# Mutating a nanobody against an ANTAR domain protein

The target is an ANTAR domain-containing protein from Candidatus Scatomorpha.

Target sequence: MLVEEIRLVNRAKLILIKMRGMSEGEAHRFIVRSAMDRCVRKRAVAQEIIDYHEKYEEKRGSTRNAEGNSHRP

Starting nanobody, numbered sequentially like the target: QVKLEESGGGLVQAGGSLRLSCAASGSISSILNMGWFRQAPGKEREFVADILWLLGLTYYADSVKGRFTIYRDNYKNTVYLQMNSLKPEDTAVYYCNAYVKAIDKDYWGQGTQVTVSS

Folding the sequences together gives this model.
């Protein structure tokens, strides 16, 4: 229970460091402050960051082929 | 269902500025993030900017960092894209996007044209 929340928070911190250039301390403070400001658990903040990161990876790789792939053989 | 309505596109000279707006309506309580993509003629649609709905964190494509700013109105379901220092290569149709994680679904606006003349 507490161990799982720590794992999610650590994953979210790593994402914030990679994607936003935060220091570890900045990422930690952001998660704690956001949880306090939103009146939610740190797990909920961490989960949103993780969910977005998964979607963001897809978005950056997405291609719109309205008429099919222009890379036809 | 989520409905998105873009506005604010137009013709502007290089170095100029525009602000795009995207109003969301419908089942908006479950939106994870909103943002903008763009598509120039003959090119693939590309990511421009995102904002997390709850947390307000922002993300940008490298090509627009420092020139574009995405933000939301805390009292409206509207996201804005402030575009400064515009270049001819920014010319594209800009599409508002909203993602709902619970159903793994993207919603798209109909697009607004931005044209930057040299």
């Amino acid at each position: 229970m507490l161990v799982e929340e720590i794992r999610l928070v650590n994953r979210a911190k790593l994402i914030l460091i990679k994607m936003r250039g935060m220091s570890e301390g900045e990422a930690h403070r952001f998660i704690v402050r956001s949880a306090m400001d939103r009146c939610v658990r740190k797990r909920a903040v961490a989960q949103e960051i993780i969910d977005y990161h998964e979607k963001y990876e897809e978005k950056r790789g997405s291609t719109r082929n309205a008429e099919g792939n222009s890379h036809r053989p | 269902q989520v409905k998105l309505e873009e506005s604010g596109g137009g013709l502007v000279q290089a170095g100029g500025s525009l602000r795009l707006s995207c109003a969301a309506s419908g089942s908006i309580s479950s939106i994870l993030n909103m943002g903008w993509f763009r598509q120039a003629p003959g090119k693939e649609r590309e990511f421009v900017a995102d904002i997390l709905w709850l947390l307000g964190l922002t993300y940008y494509a490298d090509s627009v960092k420092g020139r574009f700013t995405i933000y939301r109105d805390n009292y409206k379901n509207t996201v804005y894209l402030q575009m400064n220092s515009l270049k001819p290569e920014d010319t594209a149709v800009y599409y508002c996007n909203a993602y709902v994680k619970a159903i793994d679904k993207d919603y798209w606006g109909q697009g607004t044209q931005v044209t930057v003349s040299s």

Every structure and binding effect described here is predicted by computation, not measured.

Candidate 1. With the starting nanobody as our baseline, we try L57D in CDR2, where Leu57 rests against the target's Arg20 and Phe30. The predicted effect is strongly negative, and no reliable bound structure emerges. Aspartate might seem a good partner for arginine, but it probably cannot replace leucine's nonpolar surface beside the phenylalanine ring.

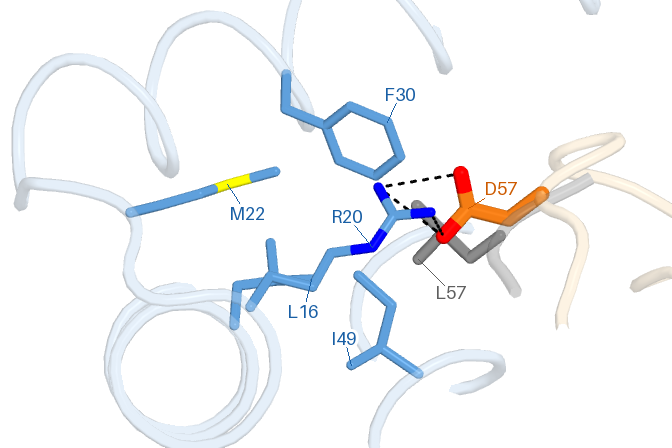
L57D near target Arg20 and Phe30, with the old side chain gray, the new one orange and target residues blue. These views use one predicted model apiece and draw its polar contacts as dashes; only those that persist from model to model count as bonds in the text.

Candidate 2. L57P replaces the same leucine, between target Arg20 and Phe30. This is predicted to weaken binding. Proline keeps target Phe30 and makes a backbone hydrogen bond to target Tyr52, but loses Arg20, and other contacts rearrange. Its compact ring may lack leucine's reach.

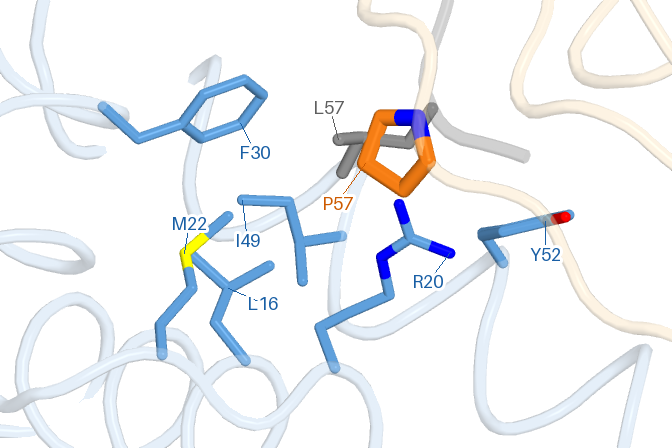
L57P with target Arg20, Phe30 and Tyr52.

Candidate 3. We turn to CDR1 with L32R. Leu32 lies against the target's Glu48, Asp51 and Tyr52. Predicted binding is essentially unchanged. Arginine touches only Tyr52 and forms no salt bridge with either acid. CDR2 gains backbone hydrogen bonds to that tyrosine while losing one to target Arg20, so gains and losses may cancel.

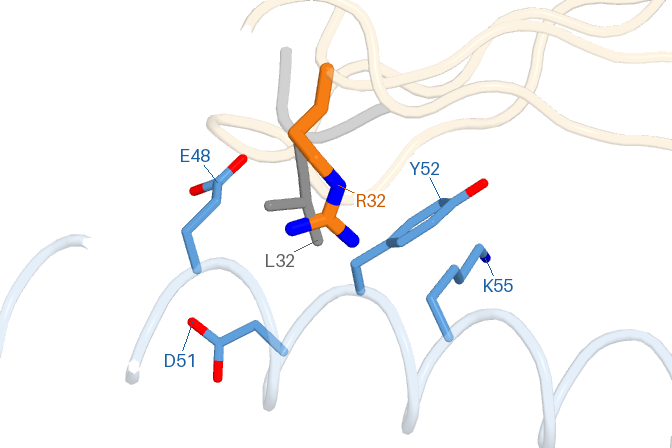
L32R with target Glu48, Asp51 and Tyr52.

Candidate 4. D50K reverses a charge in CDR2. Asp50 lies against target Tyr52, hydrogen-bonds to it, and forms a salt bridge with target Lys59. The mutation is predicted to weaken binding sharply, leaving the docking uncertain. The likely reason is that an attractive pair becomes two neighboring positive charges.

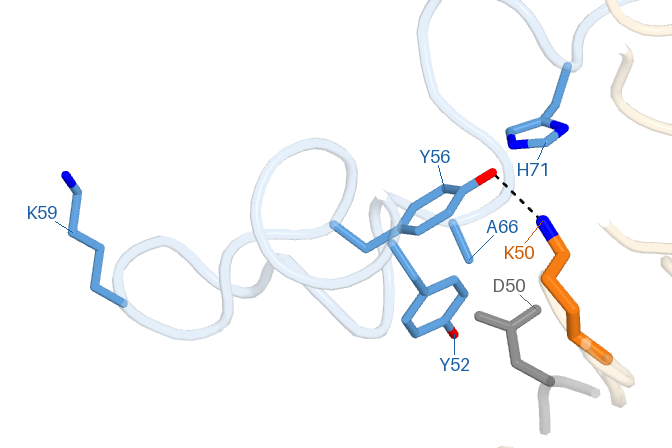
D50K with target Tyr52, Tyr56 and Lys59.

Candidate 5. M34L changes a CDR1 methionine that has no stable contact with the target. The predicted effect is positive, and we carry M34L forward in the baseline. Leucine makes no lasting contact either, so the interface does not explain the gain. It may help support the loop from within the nanobody.

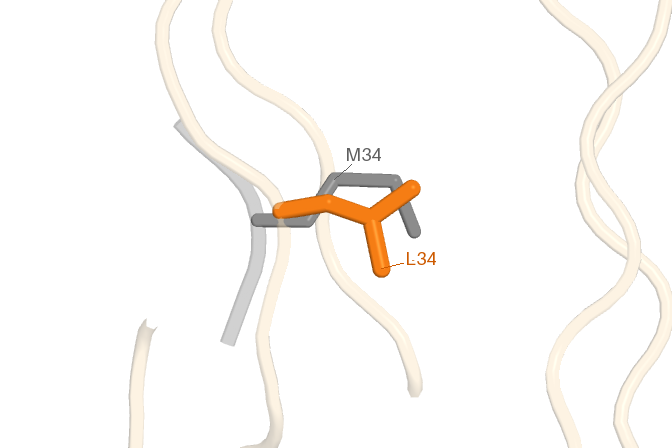
M34L, with no target residue close enough to draw.

Candidate 6. L57M+Y59R changes CDR2 twice. Leu57 touches target Arg20 and Phe30, while Tyr59 spans target Met19, Arg20, Tyr52 and Tyr56. Together, the mutations are predicted to weaken binding. Met57 adds target Leu16, and both new residues hydrogen-bond to target Tyr52, but Arg59 loses Met19 and Arg20. The nanobody also shifts, bringing its Asp104 near the like-charged target Glu58. The lost aromatic surface or this repulsion could matter, though we cannot separate the two mutations.

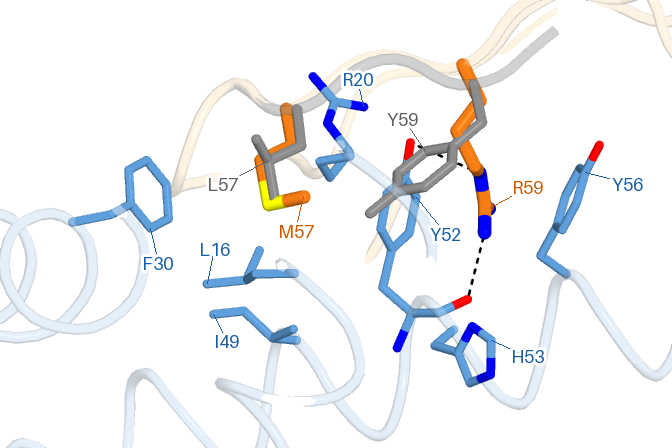
L57M+Y59R with target Leu16, Arg20, Phe30, Tyr52 and Tyr56.

Candidate 7. L57H puts an imidazole ring where leucine meets target Arg20 and Phe30. We see a large negative effect on predicted binding, with no dependable arrangement of the complex. As with aspartate, a polar side chain seems poorly suited to this spot.

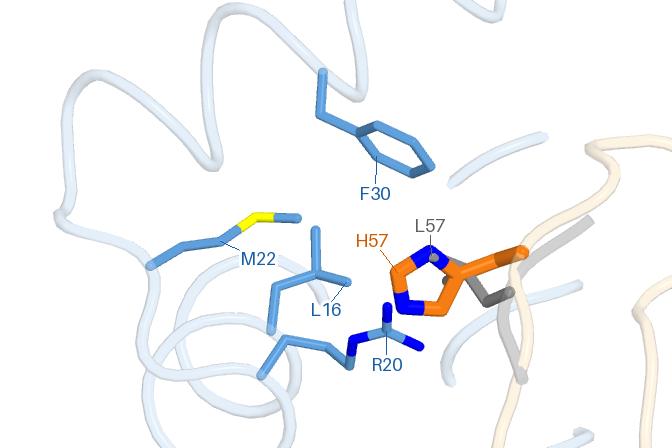
L57H with target Leu16, Arg20 and Phe30.

Candidate 8. In CDR3, D106F replaces an aspartate that forms a salt bridge with target Lys55. The predicted effect is negative. Phenylalanine leans against target Lys59, the nanobody's Asn97 hydrogen-bonds to that lysine, and its Asp104 takes over the bridge to Lys55. These contacts apparently do not make up for the original charge pair.

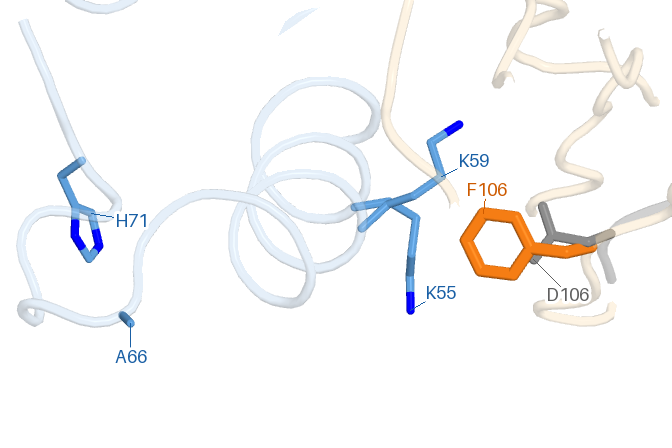
D106F with target Lys55 and Lys59.

Candidate 9. L52F enlarges the nanobody's Leu52, a CDR2 residue that sits against the target's Tyr52. This is predicted to weaken binding greatly, and no convincing complex forms. The rigid ring may be hard to accommodate here, though we have no trustworthy contacts to check.

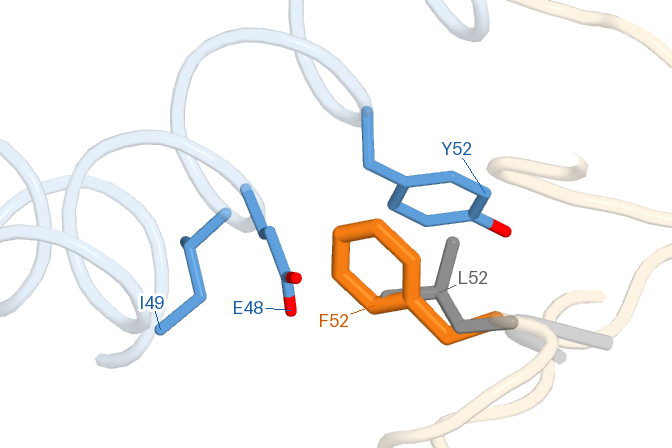
L52F with target Glu48, Ile49 and Tyr52.

Candidate 10. L32K places lysine where leucine touches target Glu48, Asp51 and Tyr52. The predicted effect is strongly negative, and the binding orientation is unresolved. Nearby acids evidently do not guarantee that a positive charge helps. Arginine was tolerated here, so charge alone cannot be the cause, and the contacts leave the difference unexplained.

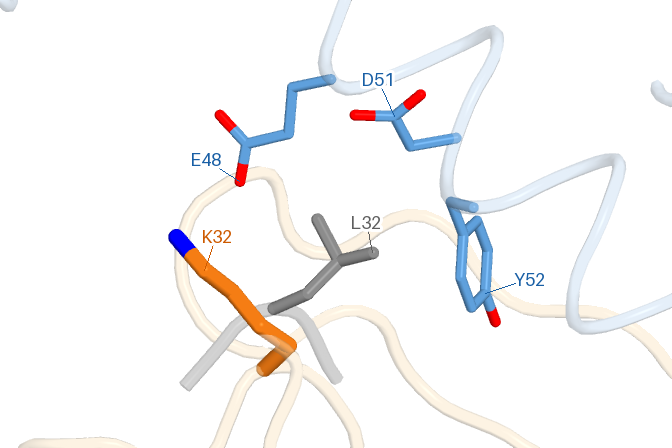
L32K with target Glu48, Asp51 and Tyr52.

Candidate 11. Next is L32V+L54M. Leu32 meets target Glu48, Asp51 and Tyr52, and Leu54, in CDR2, rests on target Arg38. The pair is predicted to weaken binding substantially. Val32 has no persistent contact, and Met54 only grazes target Arg38 and Glu48. Valine may be too short, but both positions lose contact and either could be responsible.

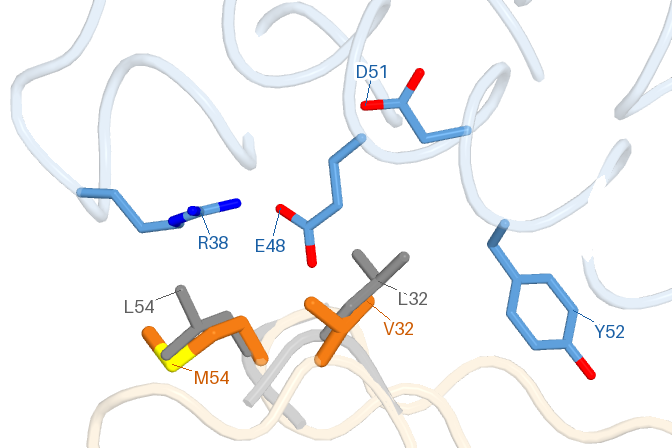
L32V+L54M with target Arg38, Glu48, Asp51 and Tyr52.

Candidate 12. Y59L exchanges the tyrosine that covers target Met19, Arg20, Tyr52 and Tyr56 for leucine. Predicted binding falls steeply, and the nanobody cannot be placed with confidence. Together with the candidate carrying arginine here, this suggests that the patch prefers tyrosine's broad ring and perhaps its hydroxyl.

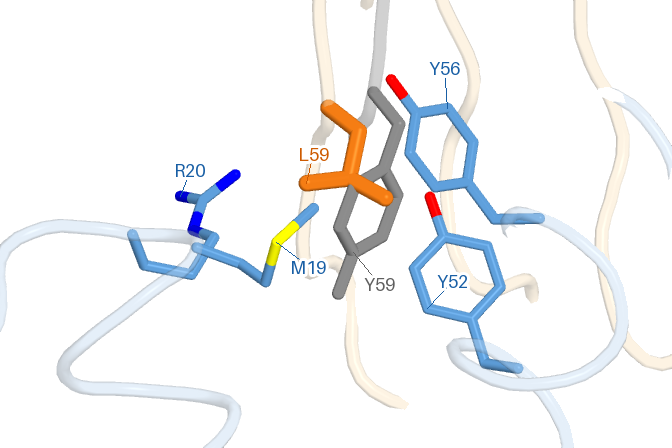
Y59L with target Met19, Arg20, Tyr52 and Tyr56.

Candidate 13. L57I swaps the leucine beside target Arg20 and Phe30 for its isomer. The predicted effect is negative. Isoleucine keeps both partners, although the nanobody's Tyr59 loses touch with Arg20. Since the two side chains are similarly hydrophobic, shape probably matters too, with isoleucine branching closer to the backbone.

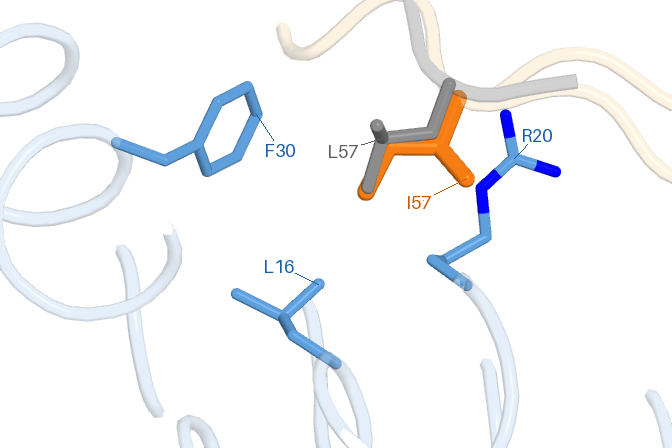
L57I with target Leu16, Arg20 and Phe30.

Candidate 14. T58V removes the hydroxyl from Thr58, a CDR2 residue with a backbone hydrogen bond to target Arg20. The predicted effect is neutral, and the baseline stands. Valine keeps that bond, as we might expect when it runs through the main chain.

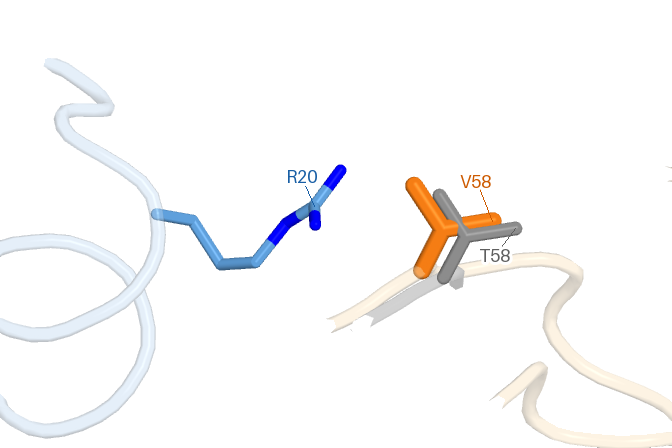
T58V with target Arg20.

Candidate 15. L52F+T58W introduces two aromatic residues. The nanobody's Leu52 touches target Tyr52, and Thr58 has its backbone bond to target Arg20. This combination is predicted to weaken binding. Phe52 contacts target Glu48, Ile49 and Tyr52, while Trp58 keeps the bond and lies along Arg20. However, the nanobody's Leu32 loses target Glu48 and its Leu55 loses target Val45. The setback is milder than with L52F alone, so tryptophan may partly offset a ring that displaces its neighbors.

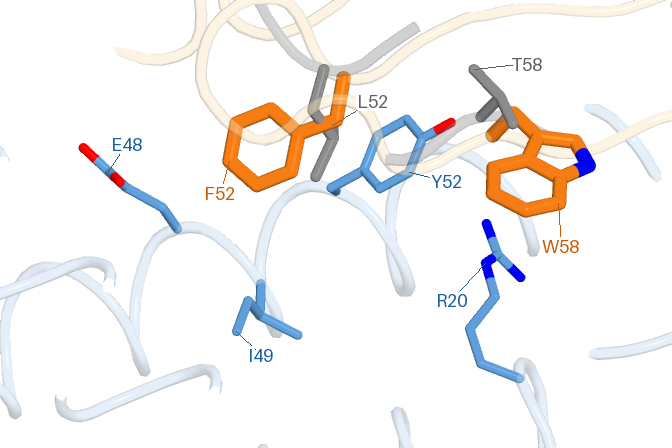
L52F+T58W with target Arg20, Glu48, Ile49 and Tyr52.

Candidate 16. L54N puts a small amide where leucine rests on target Arg38. It is predicted to strengthen binding, and L54N joins M34L in the baseline. Asparagine keeps the Arg38 contact and adds a hydrogen bond to target Glu48. Between these charged residues, a polar side chain plausibly fits better than a purely hydrophobic one.

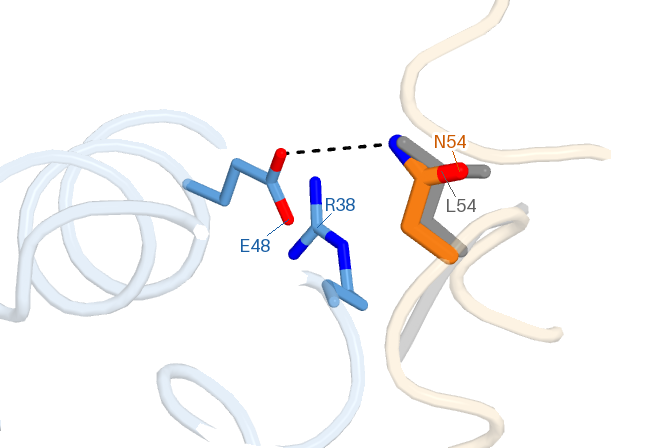
L54N with target Arg38 and Glu48.

Candidate 17. D50E lengthens the acid that contacts and hydrogen-bonds to target Tyr52 and pairs with target Lys59. The predicted effect is negative. Glutamate retains all these interactions, but the nanobody shifts on the target. The extra methylene may preserve them at the expense of the overall fit.

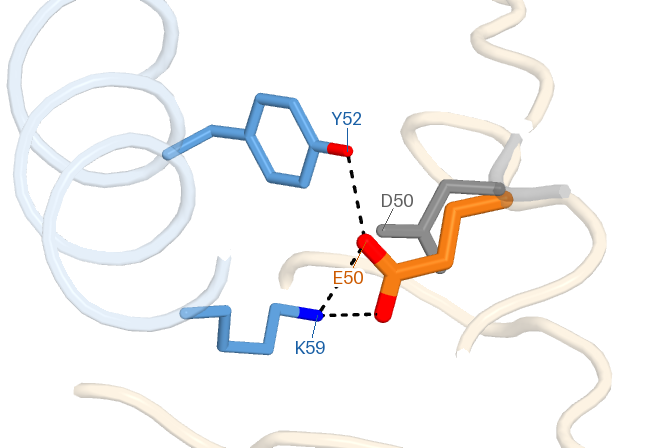
D50E with target Tyr52 and Lys59.

Candidate 18. L32M+N33I changes adjacent CDR1 residues. Leu32 contacts target Glu48, Asp51 and Tyr52, and Asn33 touches that same tyrosine. The pair is predicted to strengthen binding greatly and enters the baseline. Met32 keeps leucine's partners, while Ile33 reaches target Lys55 as well as Tyr52. In CDR2, Asp50 and Leu57 gain backbone hydrogen bonds to target Tyr52, and Leu57 reaches target Leu16, although Tyr59 loses target Arg20. More nonpolar surface around the target's tyrosine may seat both loops better, but we cannot credit either mutation alone.

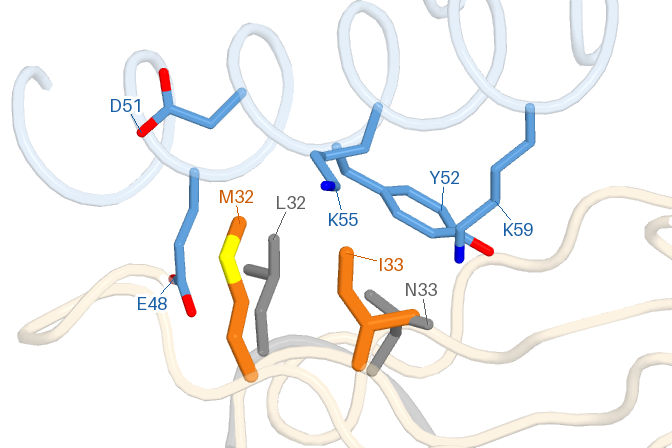
L32M+N33I with target Glu48, Asp51, Tyr52 and Lys55.

The best design overall carries L32M+N33I+M34L+L54N. Its interface is modelled with confidence, and it is predicted to bind much more strongly than the starting nanobody.

Final sequence: QVKLEESGGGLVQAGGSLRLSCAASGSISSIMILGWFRQAPGKEREFVADILWNLGLTYYADSVKGRFTIYRDNYKNTVYLQMNSLKPEDTAVYYCNAYVKAIDKDYWGQGTQVTVSS

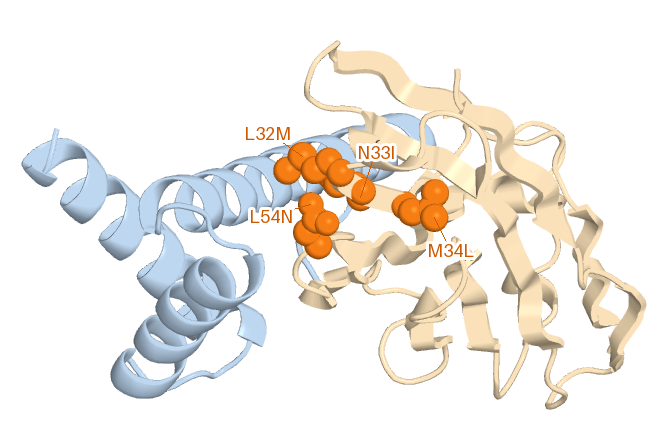
The final complex, with the target pale blue, the nanobody pale orange and side chains that differ from the start as orange spheres.

So what does this target want? The predictions favor a binder that surrounds Tyr52 on the target's helical surface. In CDR1, they favor methionine at 32 together with isoleucine at 33, and leucine at 34, away from the target. In CDR2, they favor leucine at 52 against that tyrosine, leucine at 57 against target Leu16, Arg20 and Phe30, and tyrosine at 59 across target Met19, Tyr52, His53 and Tyr56. The nanobody's Leu55 covers target Phe30, Val45 and Ile49, while its Phe37, Phe47 and Tyr99 meet the target's Lys55, Tyr56 and Lys59 region, though none of these nanobody positions was varied.

Polar groups are favored where they have a well-placed partner: the short aspartate at 50 for target Tyr52 and Lys59, asparagine at 54 for target Glu48, and aspartate at 106 near target Lys55. Position 58 holds target Arg20 through its backbone and accepts valine as readily as threonine.

The predictions argue against polar or differently shaped residues at 57, a reversed charge or longer acid at 50, phenylalanine at 52 or 106, removal of the ring at 59, and lysine at 32. Across these candidates, suitable shape appears to matter as much as suitable chemistry.